# Mutations in an antibody Fv modelled against a dioxygenase ferredoxin

The target is the ferredoxin component of the naphthalene 1,2-dioxygenase/salicylate 5-hydroxylase systems, from Archaea.

Target sequence (residues cited without a prefix): MRLHRVARLSELPEGARLVVEVEGEQVLIINDNGKIYAVSNICTHEYAELENGLVVDGTLTCPVHLSRFRLEDGRVLNPPATKDLKTYPVSVKDGEVFIGLG

Starting Fv (heavy chain H:, light chain L:, each numbered sequentially): VH: QVQLVQSGAEVKKPGSSVKVSCKASGGTLNLQLASWVRQAPGQGLEYLGWIASWLDVEKYNEKFKGRVTITADKSTSTAYMELSSLRSEDTAVYYCARLSSNPRRGQGPRDYWGQGTMVTVSS VL: DVVMTQSPLSLPVTLGQPASISCRSSQSVVDLTGISLLYWFQQRPGQSPRRLIYKASNRASGVPDRFSGSGSGTDFTLKISRVEAEDVGVYYCMQMMESPRTFGQGTKLEIK

Co-folded model of the target and the binder:
């Protein structure tokens, strides 16, 4: 697993969102209720950027066609998307946020 | 400075297939996110499809249903578009592109386009 | 498919004068958060397209400030405040709200 430092924890207060590009993948970093999640920034239904989507209690709603995804595991919760969202392992060390690929 | 370099012009017979390559060079871009667009002579732009290969997502314009395949090879930073069952109306310049909405270092987002590949279908 | 209709299709302009191109979509291209998924491209003669405007009103990297985009919902406008010789080409709007992504017919800008 390749670890990438993507942010300082101070850049991710409650409700914060950050988009990074790591190894050619667009990754969305979200603080929801104090937990940091990392998911693909691209909806699995259509090219729709998810950073502007609604986040409620660990779910992320695509703003274009309203498919919802569970942040913890990327599980798609309703159509029109039918594929789960890619998630990335997150770790925090010394105030720095890392994600894992591979 | 990133460049997208496409394979050369092709002349094909109706009913055959063509596979156009698009290689990213000069940077870290690897075309896991890639789009393909075509333009018939004297005509406007027409969207073929896109992929996000890290998601195993590929979407195609239904007009080309079953005839278009878009793939990417991360290890060579190369994307491909294959069009099968060619017809004379498929004669066009084919472009690969990487389109992104994410800003870079206080600048607006940058798109990248290949130089285009002319595909001529004639009997 | 979402139909994108541009007006005019041919736009002769005197150097240094303003130009305005209209784009209308057959349905709303606004997402849940109020962002218009509407883009403008320029294609100079013999060249690949390049993006000028993303999300209706934002200039892409390297685009001169004489280009501006406006509008929302279904009605959009690209403006060039002072046309220069290098602005000759065809301009396309594109929507990314619905699959397939669709372009307008193009507006050919020429110096008269």
């Amino acid at each position: 697993m390749r670890l990438h430092r993507v942010a300082r924890l101070s850049e991710l207060p409650e409700g914060a969102r950050l988009v990074v590009e790591v190894e050619g993948e667009q990754v969305l970093i979200i603080n929801d209720n104090g937990k940091i999640y990392a998911v693909s920034n691209i909806c699995t239904h259509e090219y729709a950027e998810l950073e502007n989507g609604l986040v409620v209690d660990g779910t992320l709603t695509c703003p274009v066609h309203l498919s919802r995804f569970r942040l913890e595991d990327g599980r798609v919760l309703n159509p029109p998307a039918t594929k789960d969202l890619k998630t990335y392992p997150v770790s925090v060390k010394d105030g720095e946020v890392f994600i894992g690929l591979g | 400075q990133v460049q997208l370099v496409q394979s050369g012009a092709e002349v094909k017979k109706p009913g055959s297939s063509v596979k156009v390559s698009c290689k990213a060079s000069g940077g870290t871009l690897n075309l896991q996110l890639a789009s393909w667009v075509r333009q018939a002579p004297g005509q406007g732009l027409e969207y073929l499809g896109w992929i996000a290969s890290w998601l195993d997502v590929e979407k195609y314009n239904e007009k080309f249903k079953g005839r278009v395949t878009i793939t990417a090879d991360k290890s060579t930073s190369t994307a491909y578009m294959e069009l099968s069952s060619l017809r004379s109306e498929d004669t066009a310049v084919y472009y690969c592109a990487r389109l992104s909405s994410n800003p870079r270092r206080g600048q607006g987002p940058r798109d990248y386009w290949g130089q285009g590949t002319m595909v001529t279908v004639s009997s | 498919d979402v139909v994108m209709t541009q007006s005019p299709l041919s736009l002769p302009v005197t150097l240094g004068q303003p130009a305005s191109i209209s784009c209308r979509s057959s349905q709303s291209v606004v997402d849940l958060t109020g962002i218009s998924l509407l883009y403008w491209f320029q294609q100079r003669p013999g060249q690949s397209p390049r993006r000028l405007i993303y999300k209706a009103s934002n200039r892409a990297s390297g685009v001169p400030d004489r280009f501006s985009g406006s509008g929302s919902g279904t009605d959009f406008t690209l403006k060039i405040s002072r046309v220069e010789a290098e602005d000759v080409g065809v301009y396309y709007c594109m929507q990314m709200m619905e699959s397939p992504r669709t372009f307008g017919q193009g507006t050919k800008l020429e110096i008269k």

All structures and binding effects described here are predicted by computation, and none has been measured.

1. The candidate H:K59I/H:L99V is predicted to be harmless. H:Lys59 hydrogen-bonds to the backbone of target His45, whereas isoleucine cannot and only grazes His45 and Glu46. Either residue at H:99 lies at the fringe of Tyr47. New bonds elsewhere, including one from H:Trp50 to Glu46, may offset the loss. The starting Fv remains the working design.

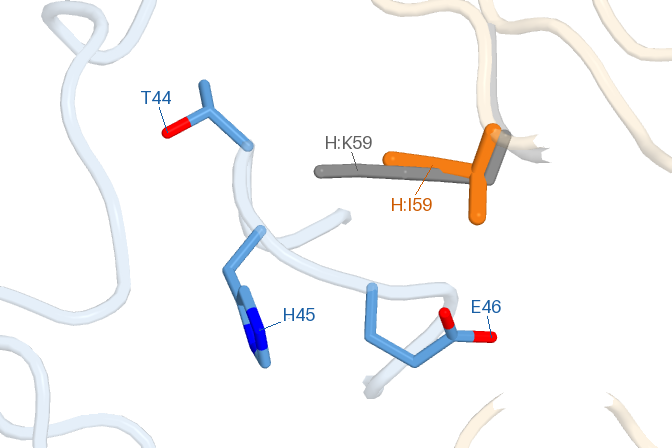
H:K59I beside Thr44, His45 and Glu46, with the old side chain in gray, the new in orange and target residues in blue. Only one of the repeated predictions is pictured each time, with dashes for its possible hydrogen bonds; some don't hold up in repeat predictions, and the text doesn't count them.

2. With H:D56G/L:E98Q, the modelled interaction is about as strong as before, and neither mutation is kept. H:Asp56 bonds to Lys83 through its backbone, which glycine can also do. L:Gln98 loses the hydrogen bond that glutamate makes to His65, so that bond appears to contribute little.

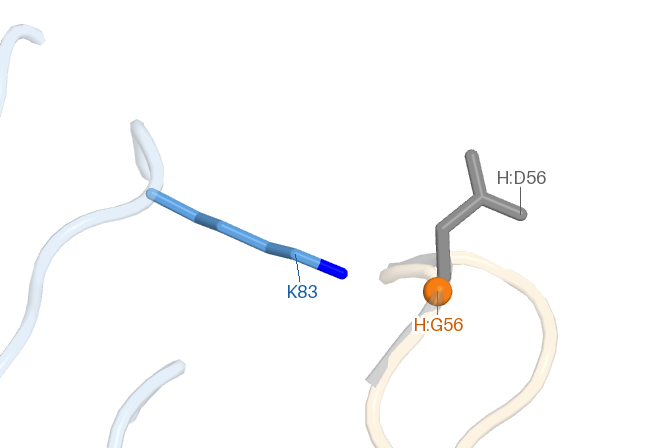
H:D56G next to target Lys83.

3. H:Q32K/L:L32F is predicted to improve binding greatly, and becomes the working design. In CDR-H1, H:Lys32 keeps the glutamine's hydrogen bond to the Glu23 backbone, lies along Gly24 and Glu25, and adds a salt bridge to Glu25. In CDR-L1, L:Phe32 retains the contacts with Pro63 and Leu66 and also covers Val64. A cation suits the acidic stretch and a broad ring suits the nonpolar patch, but their shares of the gain cannot be separated.

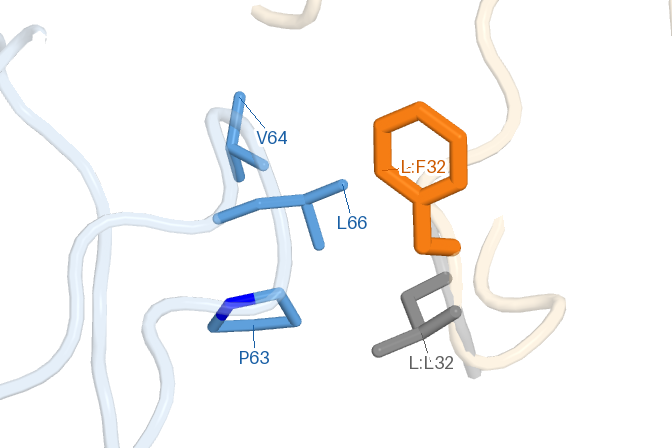
L:L32F with target Pro63, Val64 and Leu66.

4. The candidate H:S101I/L:L37Y is inferior by the score and is set aside. H:Ser101 in CDR-H3 hydrogen-bonds to Glu49, while isoleucine merely rests against Glu49 and Tyr47. L:Tyr37 meets Val64 more fully than leucine does. Placing a hydrocarbon beside a carboxylate may cost more than the added packing returns, although the bulkier tyrosine could also be responsible.

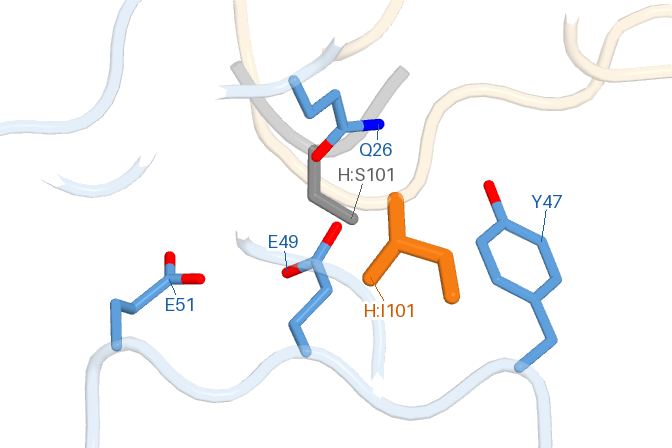
H:S101I among target Gln26, Tyr47, Glu49 and Glu51.

5. L:D31G/L:F32V is predicted to destabilize the complex and is not kept. L:Asp31 sits against Pro63 and Val64, whereas glycine scarcely reaches Pro63. L:Val32 preserves the backbone bond to Pro63 and meets Leu54, but gives up Val64 and Leu66. Shrinking both side chains probably leaves this nonpolar patch poorly covered, and glycine may also loosen the loop.

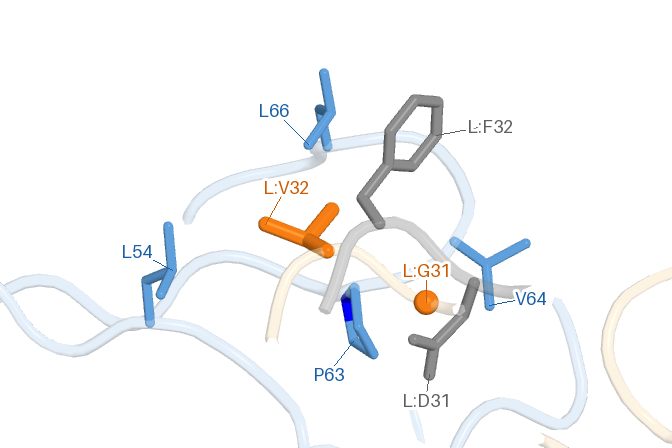
L:D31G/L:F32V near target Leu54, Pro63, Val64 and Leu66.

6. With L:I35M/L:K55T, the modelled interaction gets weaker, so the working design stands. L:Lys55 in CDR-L2 forms salt bridges with Glu49 and Glu51, while the short, neutral threonine has no lasting contact. L:Met35 also engages Asn52 less than isoleucine does. Lost charge pairing is a plausible cause, though it is not tested alone.

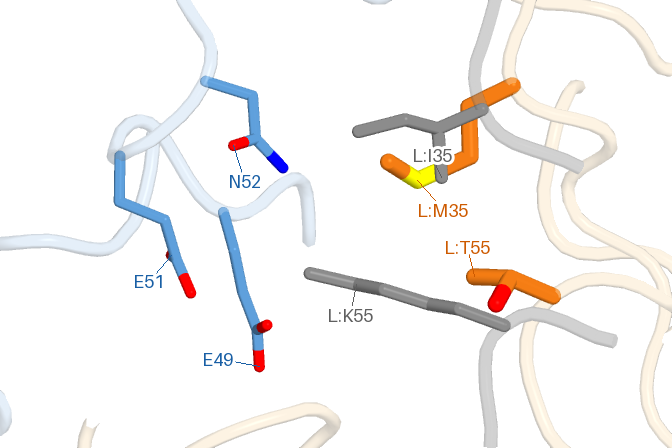
L:I35M/L:K55T with target Glu49, Glu51 and Asn52.

7. H:R105G/L:S99A leaves predicted binding essentially unchanged and is not adopted. Glycine removes the bond from H:Arg105 to the Val6 backbone and its salt bridge with Glu11, but neighbouring H:Arg104 takes over the Val6 bond, perhaps compensating. Serine and alanine at L:99 both only skim Glu46. The bond from H:Ser101 to Glu49 also disappears, so its loss alone may not explain candidate 4.

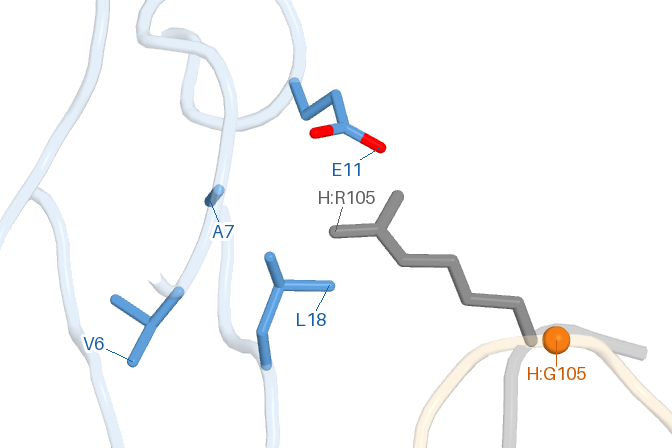
H:R105G near target Val6, Ala7, Glu11 and Leu18.

8. The pair H:K32L/H:K59S is predicted to be harmful and is dropped. H:Leu32 touches Gly24 but loses the lysine's bond to Glu23 and salt bridge to Glu25. H:Ser59 exchanges the His45 backbone bond for one to Glu46. Since candidate 1 tolerates the removal of H:Lys59, the likelier cause is a nonpolar residue at H:32 facing acidic side chains.

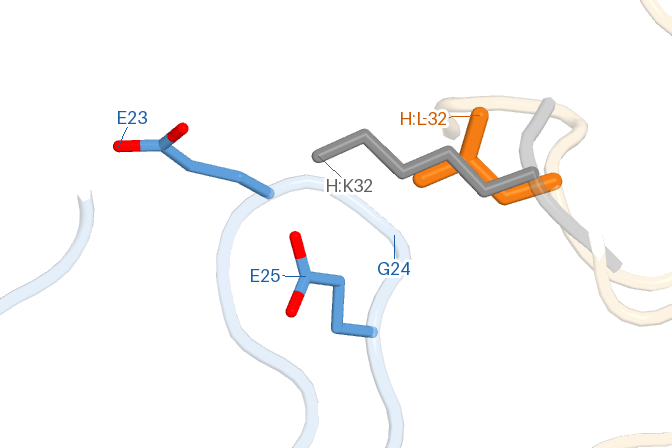
H:K32L beside target Glu23, Gly24 and Glu25.

9. H:N102S/H:R104I, both in CDR-H3, is predicted to stabilize the complex and is carried forward. H:Ser102 keeps the asparagine's contact with Val19 and adds hydrogen bonds to Asn41 and Glu51. H:Arg104 has no persistent partner, whereas isoleucine settles against Val20. Adjacent H:Arg105 now pairs its backbone with that of Val19 and also meets Val20. Together, a small hydroxyl side chain and a branched hydrophobic one seem to seat the loop more closely along this strand.

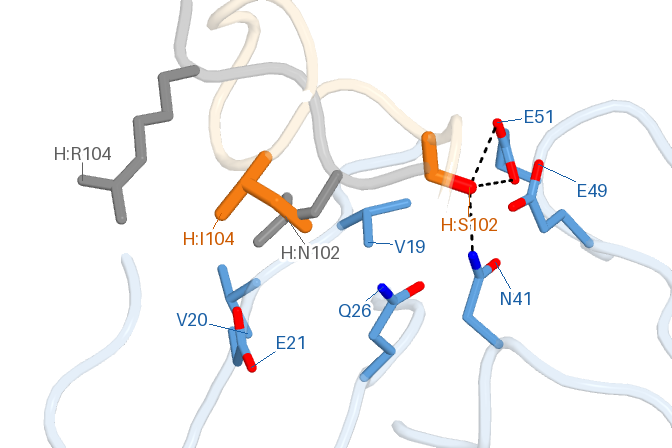
H:N102S/H:R104I, with the old binder overlaid on the new pose, near target Val19, Val20, Asn41 and Glu51.

10. L:D31K/L:E98K is predicted to impair binding severely and is rejected. L:Lys31 still lies against Pro63 and Val64, but its neighbour L:Phe32 loses both the backbone bond to Pro63 and contact with Val64. L:Lys98 gives up an already marginal approach to His65. Disturbance of CDR-L1 is a reasonable explanation, although both mutations reverse a charge and either could contribute.

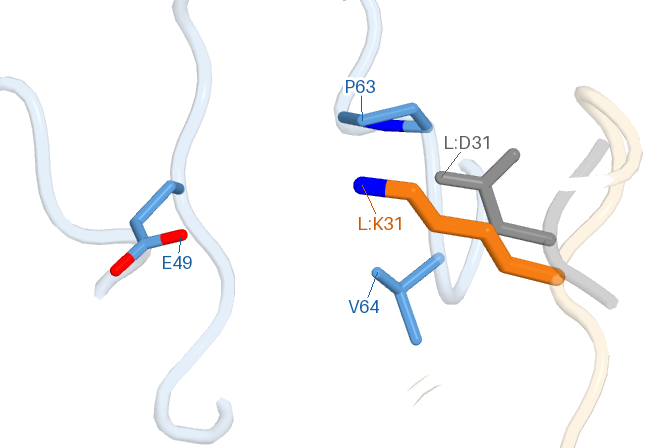
L:D31K with target Glu49, Pro63 and Val64.

11. The candidate H:L33T/H:S100N is about level with the working design by the score and does not replace it. H:Thr33 largely withdraws from Tyr47, which leucine contacts well. H:Asn100 trades the serine's hydrogen bond to Gln26 for packing against that residue, and bonds to Tyr47. The effects may both be small, or they may cancel.

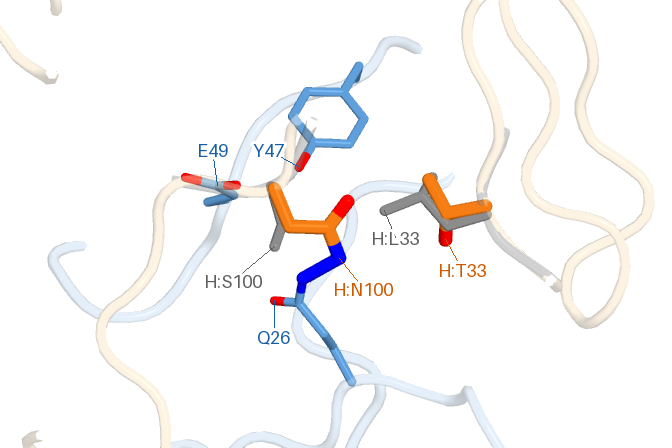
H:L33T/H:S100N around target Gln26, Tyr47 and Glu49.

12. With H:K59M/L:D31I, the modelled interaction gets much weaker, and the pair is discarded. Methionine loses the His45 backbone bond, as isoleucine does without penalty in candidate 1. L:Ile31 contacts Asn52 in place of Val64, and L:Phe32 no longer rests on Pro63. Heavy-chain contacts with Ile42 and Thr44 also diminish. Glycine, lysine and isoleucine at L:31 all accompany losses, suggesting that aspartate helps position CDR-L1.

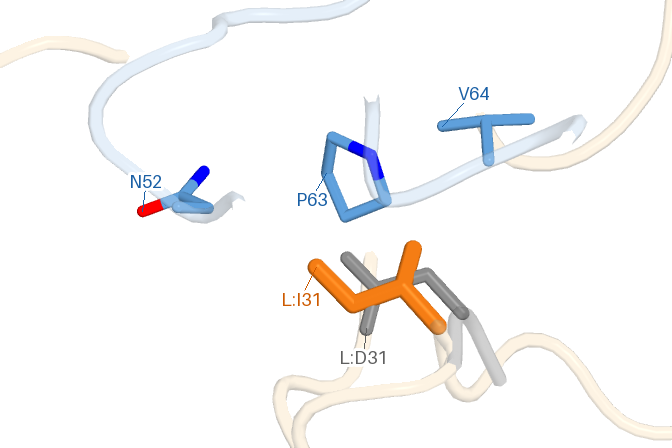
L:D31I beside target Asn52, Pro63 and Val64.

13. H:S100N/L:R101F is superior by the score and becomes the working design. H:Asn100 again lies against Gln26 instead of bonding to it, and H:Ser102 gains a hydrogen bond to Glu49. In CDR-L3, phenylalanine contacts Tyr47 as arginine does, but offers an aromatic face with no charge to bury. The neutral result of candidate 11 points toward L:R101F, although H:L33T could mask a benefit of asparagine there.

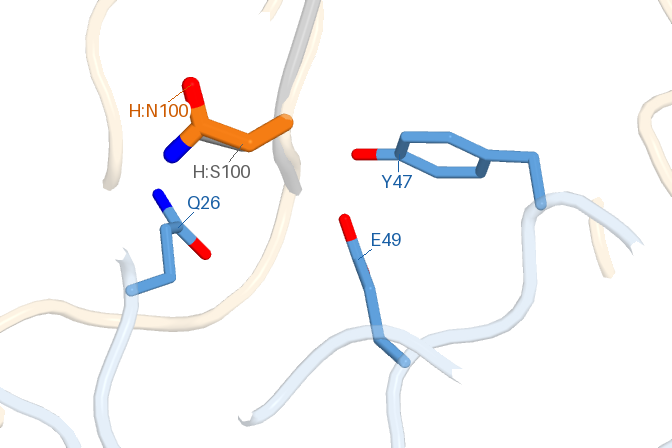
H:S100N with target Gln26, Tyr47 and Glu49.

14. H:L55W/L:F101L is predicted to impair binding and is not retained. In CDR-H2, tryptophan keeps the backbone bond to Lys83 and adds contacts from Lys83 through Lys86, but abandons Ile42 and Thr44, where leucine sits. L:Leu101 fails to maintain the phenylalanine's contact with Tyr47. Either loss could outweigh what the larger ring gains.

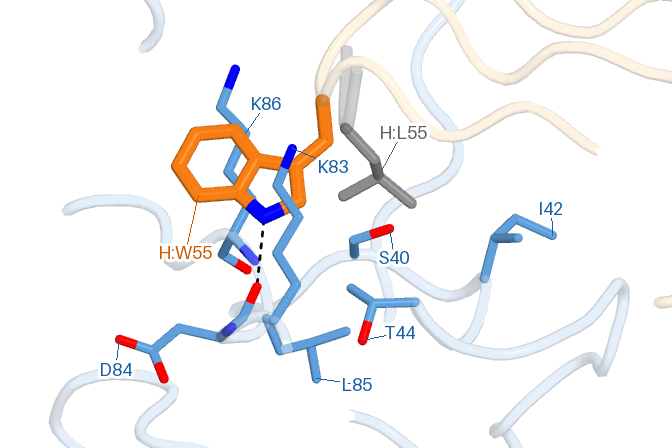
H:L55W among target Ile42, Thr44 and Lys83 through Lys86.

15. The candidate H:N100W/L:F32V is predicted to destabilize the complex, leaving the working design in place. H:Trp100 extends beyond Gln26 to Glu21 and Glu25, bringing a largely nonpolar ring against acidic residues. L:Val32 holds Pro63 and Leu66 but loses Val64, as in candidate 5. That recurrence supports phenylalanine at L:32 without excluding a cost from the tryptophan.

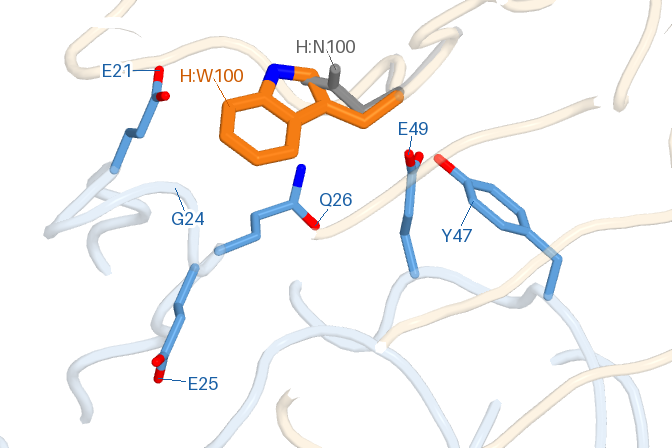
H:N100W near target Glu21, Glu25, Gln26 and Tyr47.

16. H:P103A/H:R105S is predicted to be harmless, though it is not carried forward. Proline and alanine at H:103 both make only glancing contact. H:Ser105 loses the arginine's contacts with Val6 and Val20 but preserves the backbone pairing with Val19, while H:Ile104 gains contact with Glu21. As in candidate 7, the arginine side chain appears dispensable.

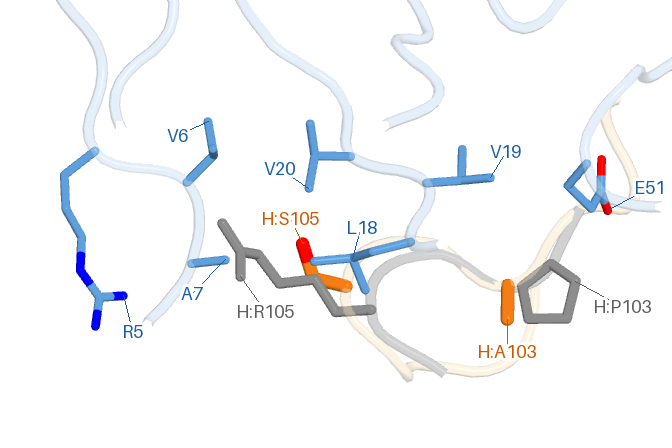
H:P103A/H:R105S with target Val6, Val19, Val20 and Glu51.

17. L:F32Y/L:M96W is inferior by the score and is not adopted. L:Tyr32 reproduces the phenylalanine's contacts with Pro63, Val64 and Leu66. L:Trp96 stays against Tyr47, like methionine, and adds a hydrogen bond to its backbone. These contacts do not account for the decline.

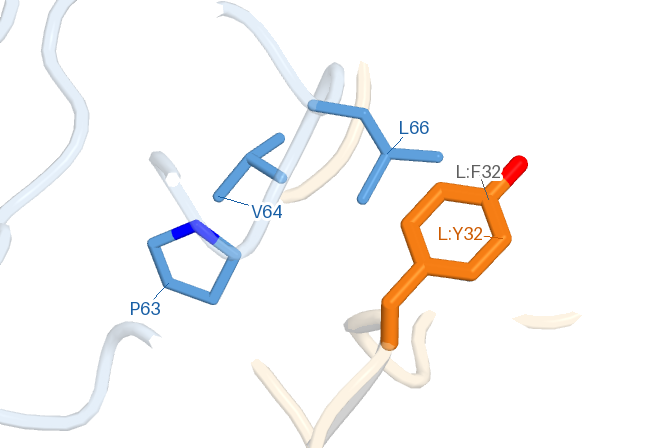
L:F32Y beside target Pro63, Val64 and Leu66.

The best design overall is candidate 13, which carries H:Q32K/H:S100N/H:N102S/H:R104I and L:L32F/L:R101F. It is far superior to the starting Fv by the score, and its interface is predicted with confidence.

Final sequence: VH: QVQLVQSGAEVKKPGSSVKVSCKASGGTLNLKLASWVRQAPGQGLEYLGWIASWLDVEKYNEKFKGRVTITADKSTSTAYMELSSLRSEDTAVYYCARLNSSPIRGQGPRDYWGQGTMVTVSS VL: DVVMTQSPLSLPVTLGQPASISCRSSQSVVDFTGISLLYWFQQRPGQSPRRLIYKASNRASGVPDRFSGSGSGTDFTLKISRVEAEDVGVYYCMQMMESPFTFGQGTKLEIK

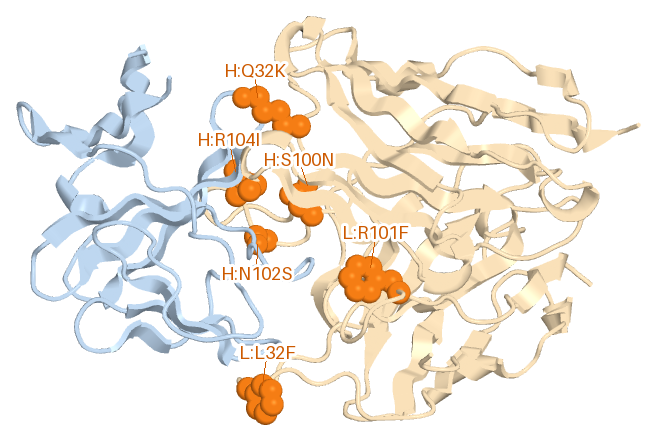
The final complex, with the target in pale blue, the binder in pale orange and side chains that differ from the start as orange spheres.

Because the mutations come in pairs, preferences at single positions remain inferences. Opposite the target's acidic residues, the predictions favor positive or small polar side chains: H:Lys32 at Glu23 and Glu25, L:Lys55 at Glu49 and Glu51, and H:Ser101 and H:Ser102 around Glu49, Glu51 and Asn41. On nonpolar surfaces they favor hydrophobic partners of matching size: L:Phe32 over Pro63, Val64 and Leu66, with L:Asp31 retained beside it; L:Phe101 and L:Met96 at Tyr47; H:Ile104 on Val19 and Val20; and H:Leu55 on Ile42 and Thr44. H:Trp50, H:Trp54 and H:Arg98 also form part of the modelled interface, but no candidate varies them.

Side chains appear to matter less at H:56, H:103, H:105 and L:99. The predictions weigh most heavily against candidates that replace L:Asp31. They also disfavor those that remove the lysine at H:32 or L:55, shrink either light-chain phenylalanine at the interface, or introduce tryptophan at H:55, H:100 or L:96, even where the larger residue adds contacts.